Client: The target is RaiA, a ribosome-associated translation inhibitor from Bacillota, possibly just one domain of it.

Target sequence: MRIEIFGKNYNPSDSLRAITEKKCAKLERRFEDENAEVKFTVTYENGDYTTDMVVTSKGISYRASAMSDSPFDNLDEVIPKLLGQMRKQKDIWGKDKKGTPNVYEEEVEGEEE

Starting minibinder: GPLSDDEIREKVLDILAGVFPQTERAWRLMKAFEEEYGDKSPKVRRLLESMMRDYLQYLAAKAAQ

The two are predicted to dock like this:
């Protein structure tokens, strides 16, 4: 898994880089792709930080965004959003063109262990 | 055996990453780690200095709102 962290109008601190990398490393098993590419872009404007997260895994790109007065708080919003998208895609593949309705009641089962 | 500078930094980082967002609890842990490892691990000192600076900047921004 490759992680890149970029800043726009903002230079991410050593601590922000370290925390971002640590939180992403804990997620590597969840991606089920050792070749996943993760890109964070943190943009500062007028007291607000916007964090855009893009994950490319198995030919699919997932994107989530969060904005707040803290780039650290943004991580705790954007990462769960993106994991939710990846779980929905895994559920689609698990049903594999059988026309099963998109019911996500089983989402608790598979990815948390 | 004593932990290396890298091992101490990873241990501290693992704990601190688990208690974000930026809170008074995270600050108290930063201070405790500074007292325990600050003179023993240059990498931990540098990490904590960056984190504490970010927290103080955050507090200053909140006060200006």
């Amino acid at each position: 898994m490759r992680i890149e962290i970029f800043g726009k109008n903002y230079n991410p601190s050593d601590s922000l880089r370290a925390i971002t990398e640590k939180k992403c490393a804990k997620l590597e098993r969840r991606f089920e792709d050792e070749n996943a590419e993760v890109k964070f872009t943190v943009t500062y404007e007028n007291g607000d930080y916007t964090t855009d997260m893009v994950v490319t895994s198995k030919g699919i790109s997932y994107r989530a965004s969060a904005m707040s007065d803290s780039p650290f708080d943004n991580l705790d919003e954007v990462i769960p959003k993106l994991l939710g998208q990846m779980r929905k895609q895994k559920d689609i593949w698990g049903k594999d063109k059988k026309g099963t309705p998109n019911v996500y009641e089983e989402e608790v089962e598979g990815e948390e262990e | 055996g004593p932990l290396s500078d890298d091992e101490i930094r990873e241990k501290v980082l693992d704990i601190l990453a688990g208690v974000f967002p930026q809170t008074e609890r995270a600050w108290r842990l930063m201070k405790a780690f500074e007292e325990e490892y600050g003179d023993k691990s240059p990498k931990v000192r540098r990490l904590l200095e960056s984190m504490m600076r970010d927290y103080l900047q955050y507090l200053a921004a909140k006060a200006a709102q």

Where is the site?

Consultant: It spans a target helix carrying Ser15, Ala18, Ile19, Lys22 and Lys23, the adjoining Ser13, and a stretch from Asp69 through Phe72 and beyond. The binder meets it with its first and third helices and loop residues. All structures and outcomes here come from a prediction model, and real binding may differ. Each step is compared with the template, the best design so far.

Client: What happens with P21K and S50H?

Consultant: The binder's Pro21 rests against target Asp73, and its Ser50 hydrogen-bonds to the backbone of target Ser15. The variant is predicted to bind far worse. It has no reliable placement, so new contacts cannot be read. Histidine may be too bulky for serine's close approach, though the lysine could also contribute.

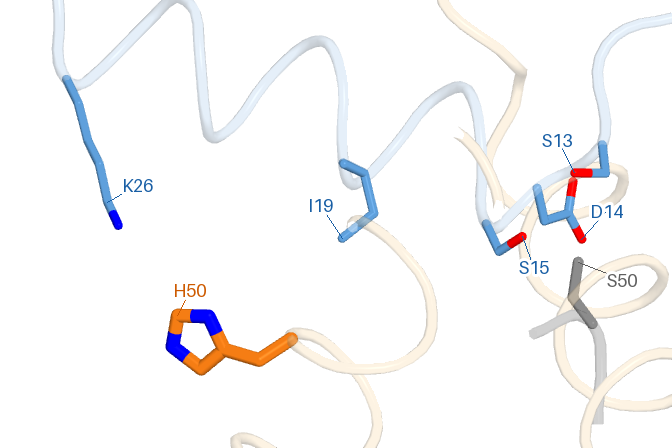
S50H overlaid on the template's pose near target Ser13, Ser15 and Ile19, with the old side chain gray, the new one orange and target residues blue. These views use one predicted model apiece and draw its polar contacts as dashes; only those that persist from model to model count as bonds in the text.

Client: And Q22M with E35A?

Consultant: Binder Gln22 hydrogen-bonds to target Ser70 and lies against Phe72, while binder Glu35 has no lasting target contact. This pair is predicted to bind better and becomes the template. Met22 keeps the Phe72 contact without the hydrogen bond, and Ala35 stays clear of the target. Binder Ser50 gains a hydrogen bond to target Ser15, while binder Phe20 leaves target Ile19 and Phe72. Nonpolar methionine plausibly suits the aromatic ring, but neither substitution is tested alone.

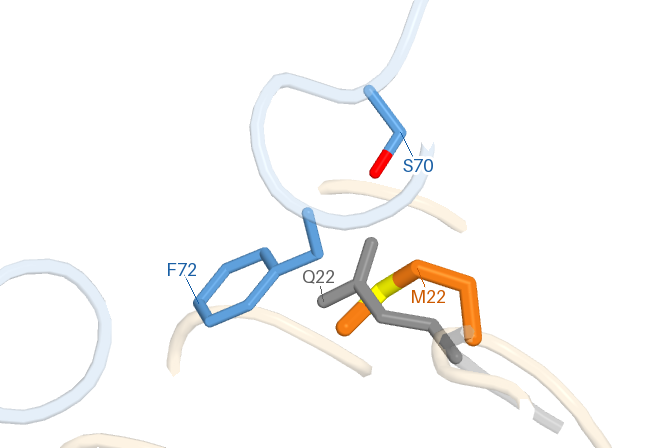
Q22M beside target Ser70 and Phe72.

Client: What about M51N and D54S?

Consultant: Binder Met51 lies against target Ser15 and Ile19. Binder Asp54 hydrogen-bonds to target Ser13 and Ser15 and touches Phe72. Together the substitutions are predicted to destabilize the complex greatly, leaving no dependable pose. Asparagine probably covers Ile19 poorly, and serine may be too short to bridge the target's serines.

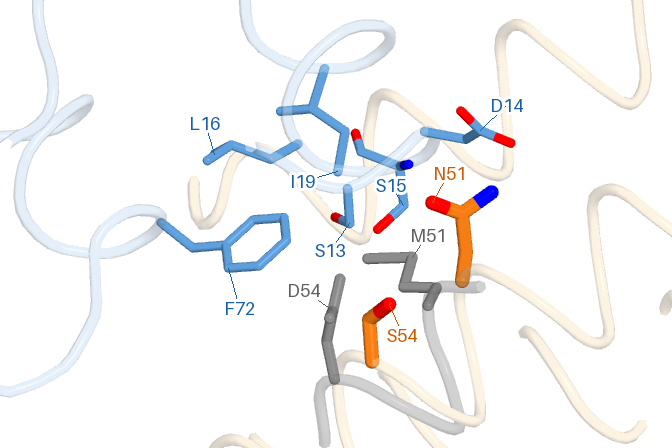
M51N and D54S overlaid on the template's pose near target Ser13, Ser15, Ile19 and Phe72.

Client: How do E10D and L47T fare?

Consultant: Binder Glu10 forms a salt bridge with target Lys22, and binder Leu47 sits against target Ser15. Much worse binding is predicted, with the binder's position uncertain. Aspartate keeps the charge but may lack the reach, while threonine offers less nonpolar surface and favors helices less than leucine.

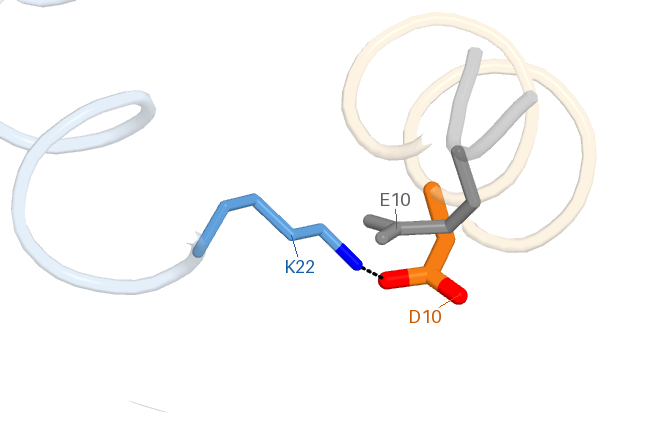
E10D near target Lys22.

Client: Suppose D14E is paired with S50H.

Consultant: The binder's Asp14 leans on target Lys22, and its Ser50 hydrogen-bonds with target Ser15. This design is predicted to bind far worse and has no clear docking position. His50 has now given that result with different partners, which suggests crowding near Ser15, though it doesn't clear Glu14.

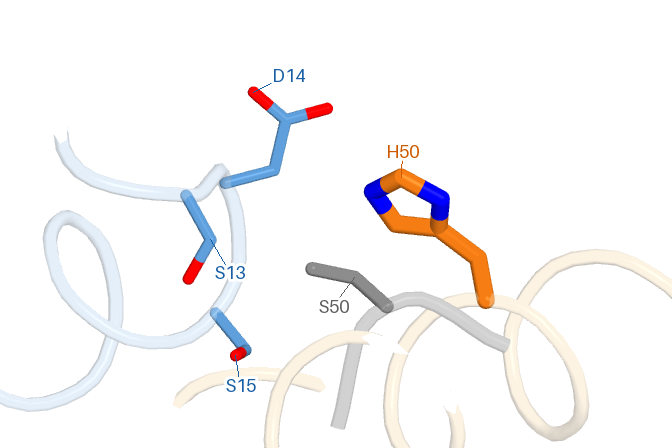
S50H overlaid on the template's pose near target Ser13, Asp14 and Ser15.

Client: What do F20Q and D54F do?

Consultant: Binder Phe20 only grazes target Asp76, while binder Asp54 bonds to target Ser13 and Ser15. The pair is predicted to destabilize the complex severely, and no trustworthy arrangement emerges. A phenyl ring cannot accept those hydrogen bonds and needs more room, a likely cause. Losing Phe20 might also disturb the binder's loop.

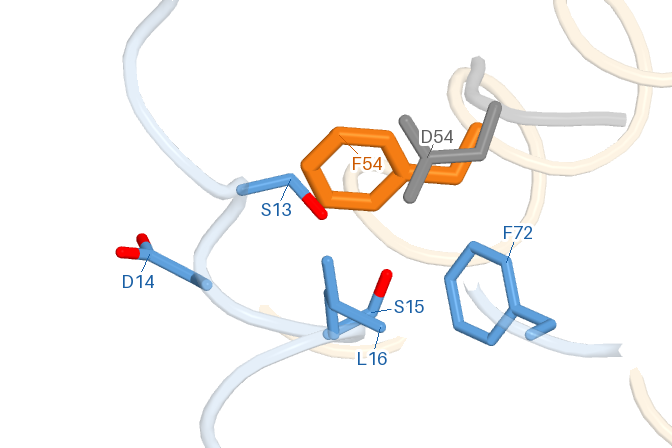
D54F overlaid on the template's pose near target Ser13, Ser15 and Phe72.

Client: And P21L with Q65N?

Consultant: In the template, binder Pro21 touches target Phe72 and Asp73, and binder Gln65 just brushes target Asp69. The variant is predicted to bind about equally well, so the template stays. Leu21 contacts target Ile19 and Phe72, and Asn65 has no persistent contact. Binder Phe20 settles against target Asp76, while binder Ser50 loses its packing against target Ser15. Leucine seems compatible with the nonpolar patch, and small gains and losses may cancel.

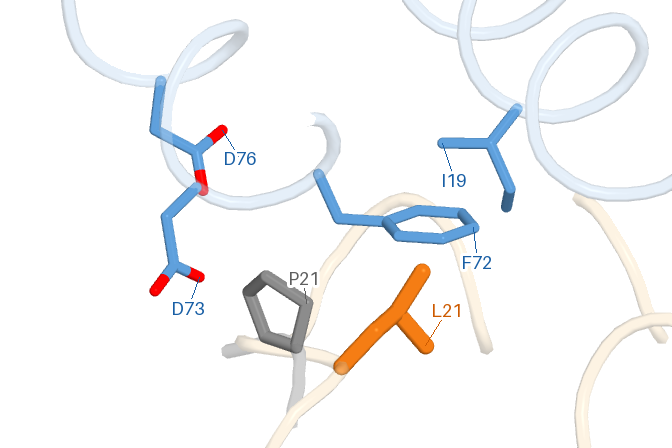
P21L among target Ile19, Phe72, Asp73 and Asp76.

Client: What about A17L and L47Y?

Consultant: Binder Ala17 nestles against target Lys22 and has a backbone hydrogen bond with Lys23. Binder Leu47 meets target Ser15. The prediction is for much worse binding, without a settled pose. Both replacements are larger and may hold the binder away from the target helix.

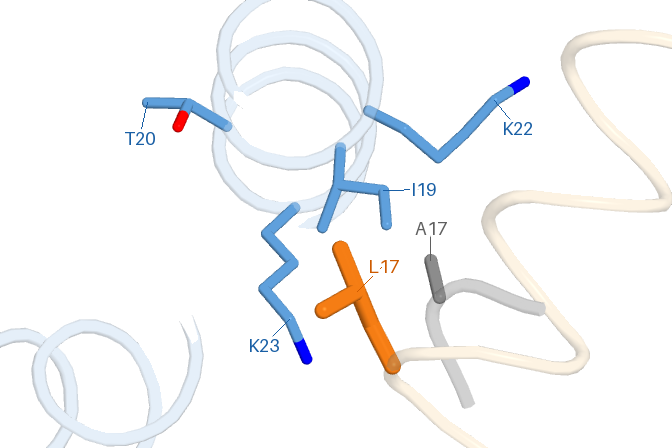
A17L overlaid on the template's pose near target Ile19, Lys22 and Lys23.

Client: How about A17W with K62R?

Consultant: Binder Ala17 again starts beside target Lys22 and Lys23, and binder Lys62 forms a salt bridge with target Asp69. These substitutions are predicted to destabilize the complex greatly, and the placement becomes unreliable. Arginine could in principle keep the salt bridge, so tryptophan's bulk is the likelier problem, in line with the leucine variant.

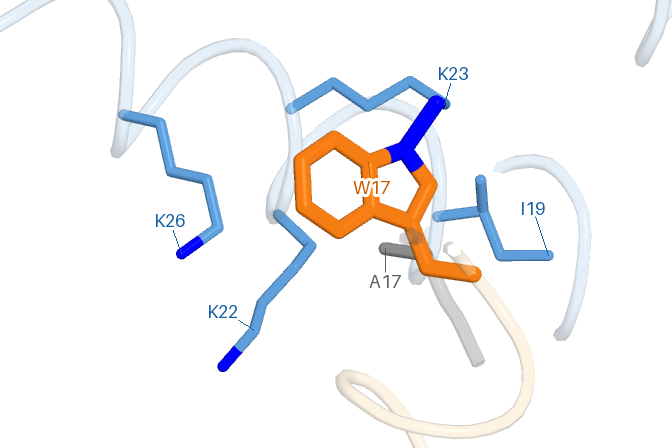
A17W near target Ile19, Lys22, Lys23 and Lys26.

Client: What follows from L47H and Y58S?

Consultant: Binder Leu47 contacts target Ser15, and binder Tyr58 lies over target Ser70. Binding is predicted to be far worse, with no well-defined complex. Serine cannot supply tyrosine's broad surface, and histidine is more polar than leucine and differently shaped. Either could be responsible.

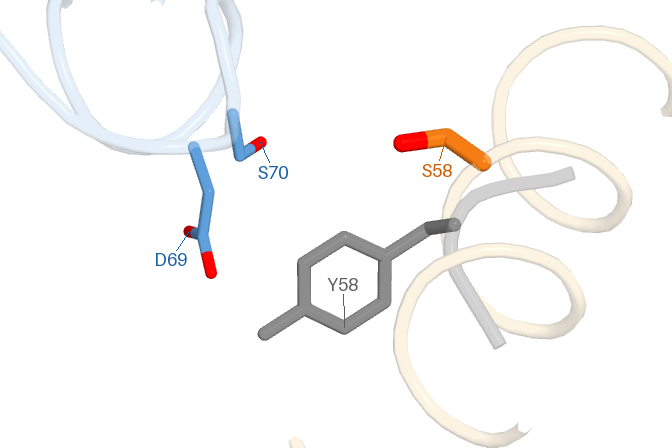
Y58S overlaid on the template's pose near target Asp69 and Ser70.

Client: And M51L with D54T?

Consultant: Binder Met51 covers target Ser15 and Ile19, next to binder Asp54 and its bonds to target Ser13 and Ser15. A large destabilization of the complex is predicted, and the pose is uncertain. Threonine's hydroxyl probably cannot stand in for a carboxylate. Leucine stays nonpolar, but its branching may fit less well than flexible methionine.

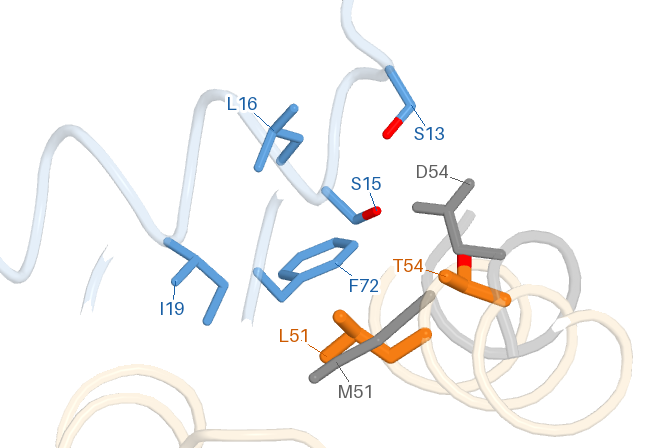
M51L and D54T near target Ser13, Ser15, Ile19 and Phe72.

Client: What happens with E10F and Q65H?

Consultant: Binder Glu10 pairs with target Lys22, while binder Gln65 hardly reaches target Asp69. The design is predicted to bind much worse and cannot be placed with confidence. Position 65 tolerated asparagine, so the lost salt bridge is the stronger suspect. With the aspartate variant, this suggests position 10 needs both charge and length.

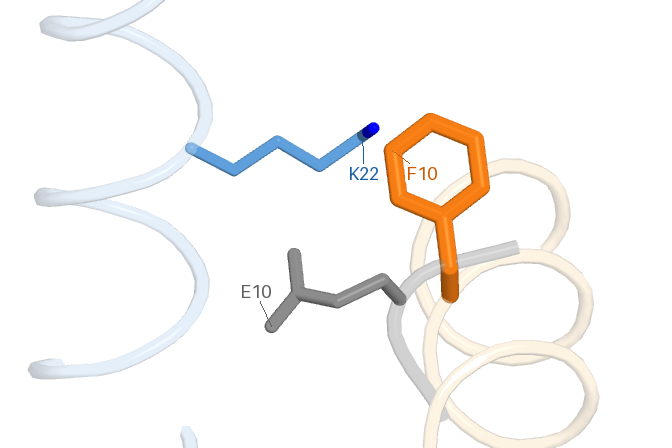
E10F near target Lys22.

Client: What about P21E and M22Q?

Consultant: Binder Pro21 touches target Phe72 and Asp73, and binder Met22 also rests on Phe72. The pair is predicted to destabilize the complex sharply, with no credible pose. Gln22 merely restores the starting residue, so suspicion falls more on Glu21, a negative charge near target Asp73 and Asp76. The lysine variant also fared poorly, so this spot may disfavor either charge.

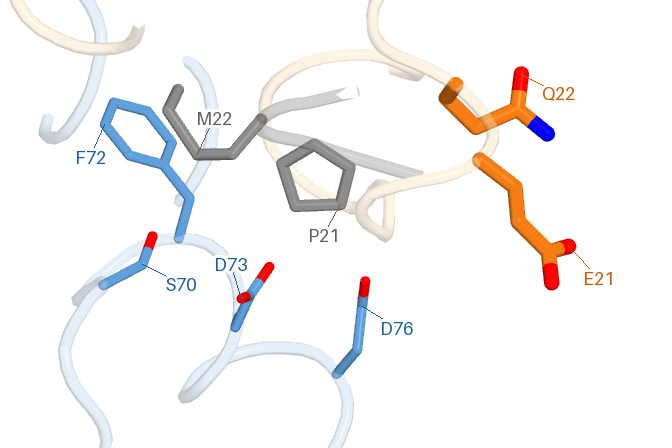
P21E and M22Q overlaid on the template's pose near target Ser70, Phe72, Asp73 and Asp76.

Client: And A17S together with P21L?

Consultant: Binder Ala17 contacts target Lys22 and Lys23, and binder Pro21 contacts target Phe72 and Asp73. This combination is predicted to stabilize the complex, and it becomes the template. Ser17 keeps alanine's contacts and adds a hydrogen bond to target Lys26, while Leu21 lies against target Ile19 and Phe72. Serine is apparently small enough to fit while offering a hydroxyl. Leu21 brought no net gain alongside Asn65, which points toward Ser17 without isolating it.

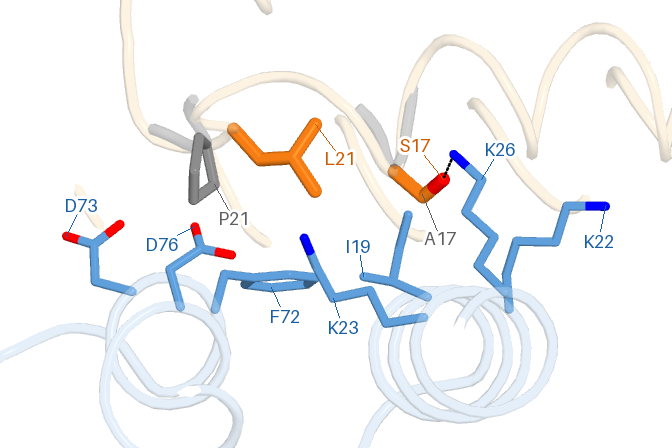
A17S and P21L near target Ile19, Lys22, Lys23, Lys26 and Phe72.

Client: What do D14L and S17A do?

Consultant: The binder's Asp14 now touches target Lys22 and makes a salt bridge and a backbone hydrogen bond with Lys26. Binder Ser17 also bonds to that lysine. The variant is predicted to bind far worse, with no dependable placement. Neither new side chain can pair with Lys26. Earlier templates managed with Ala17, so losing the aspartate probably matters more.

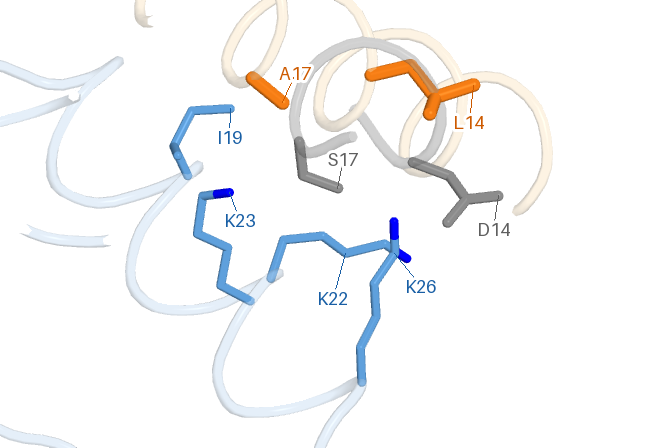
D14L and S17A overlaid on the template's pose near target Lys22, Lys23 and Lys26.

Client: How do L16I and L47D fare?

Consultant: The binder's Leu16 only skims target Ile19, and its Leu47 rests on target Ser15. Far worse binding is predicted, and the binder's location is unresolved. Aspartate puts a charge where a nonpolar side chain sat. Threonine, tyrosine and histidine at 47 also accompanied large losses, suggesting leucine fits particularly well, though each came with another substitution.

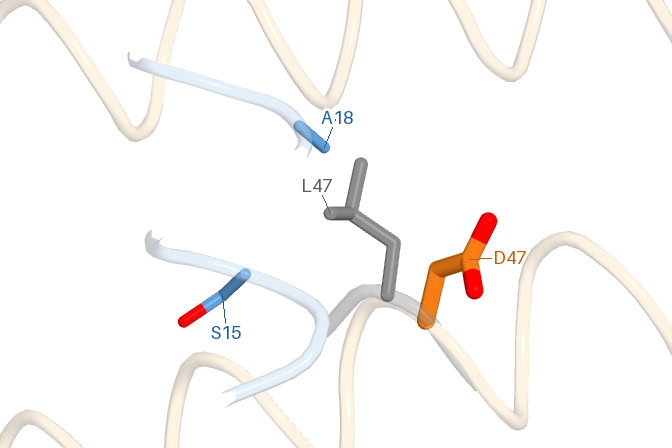
L47D overlaid on the template's pose near target Ser15 and Ala18.

Client: What about D54T with Y58N?

Consultant: Binder Asp54 bonds to target Ser13 and Ser15, and binder Tyr58 lies across target Asp69 and Ser70. The substitutions are predicted to destabilize the complex greatly, leaving no reliable arrangement. The likely cost is losing both the carboxylate and the aromatic surface on neighboring turns of the third helix.

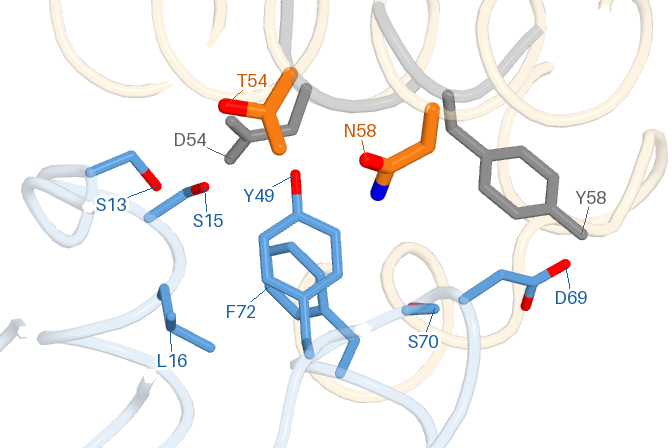
D54T and Y58N overlaid on the template's pose near target Ser13, Ser15, Asp69 and Ser70.

Client: And L16Y with D54S?

Consultant: The binder's Leu16 has only slight contact with target Ile19, while its Asp54 bridges target Ser13 and Ser15. This variant is predicted to bind much worse, again without a clear pose. Tyrosine might disturb the binder's own packing, but every replacement of Asp54 has accompanied a large loss, suggesting its carboxylate matters.

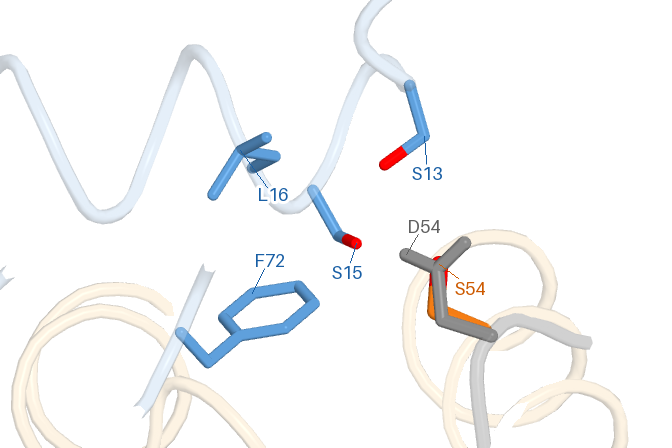
D54S overlaid on the template's pose near target Ser13, Ser15 and Phe72.

Client: Which design comes out best overall?

Consultant: The one carrying A17S, P21L, Q22M and E35A. It is predicted to bind far better than the starting design, and its interface is modelled with confidence.

Final sequence: GPLSDDEIREKVLDILSGVFLMTERAWRLMKAFEAEYGDKSPKVRRLLESMMRDYLQYLAAKAAQ

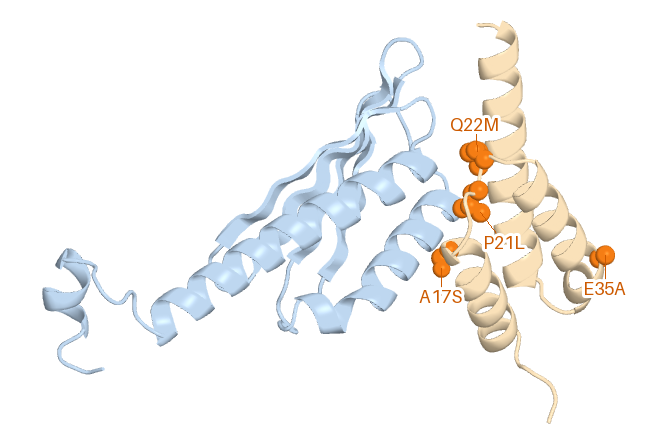
The whole final complex, with the target pale blue, the binder pale orange and side chains that differ from the start as orange spheres.

Client: So what does this target want from a binder?

Consultant: The predictions favor acidic and small polar groups facing the target's lysines: binder Glu10 for Lys22, and binder Asp14 and Ser17 for Lys26. They favor nonpolar side chains at binder positions 13, 21, 22 and 51, covering target Ala18, Ile19 and Phe72. Around target Ser13 and Ser15, they favor the binder's Asp54 and small Ser50 for hydrogen bonds, with Leu47 alongside. Binder Tyr58 and Lys62 supply an aromatic surface and a positive charge at the target's Asp69 and Ser70 loop.

They disfavor bulk at binder positions 17 and 50, charge at 21, a shorter or uncharged residue at 10, a small one at 58, and replacing Asp14, Leu47, Met51 or Asp54. Because the substitutions all come in pairs, each single-position preference remains an inference.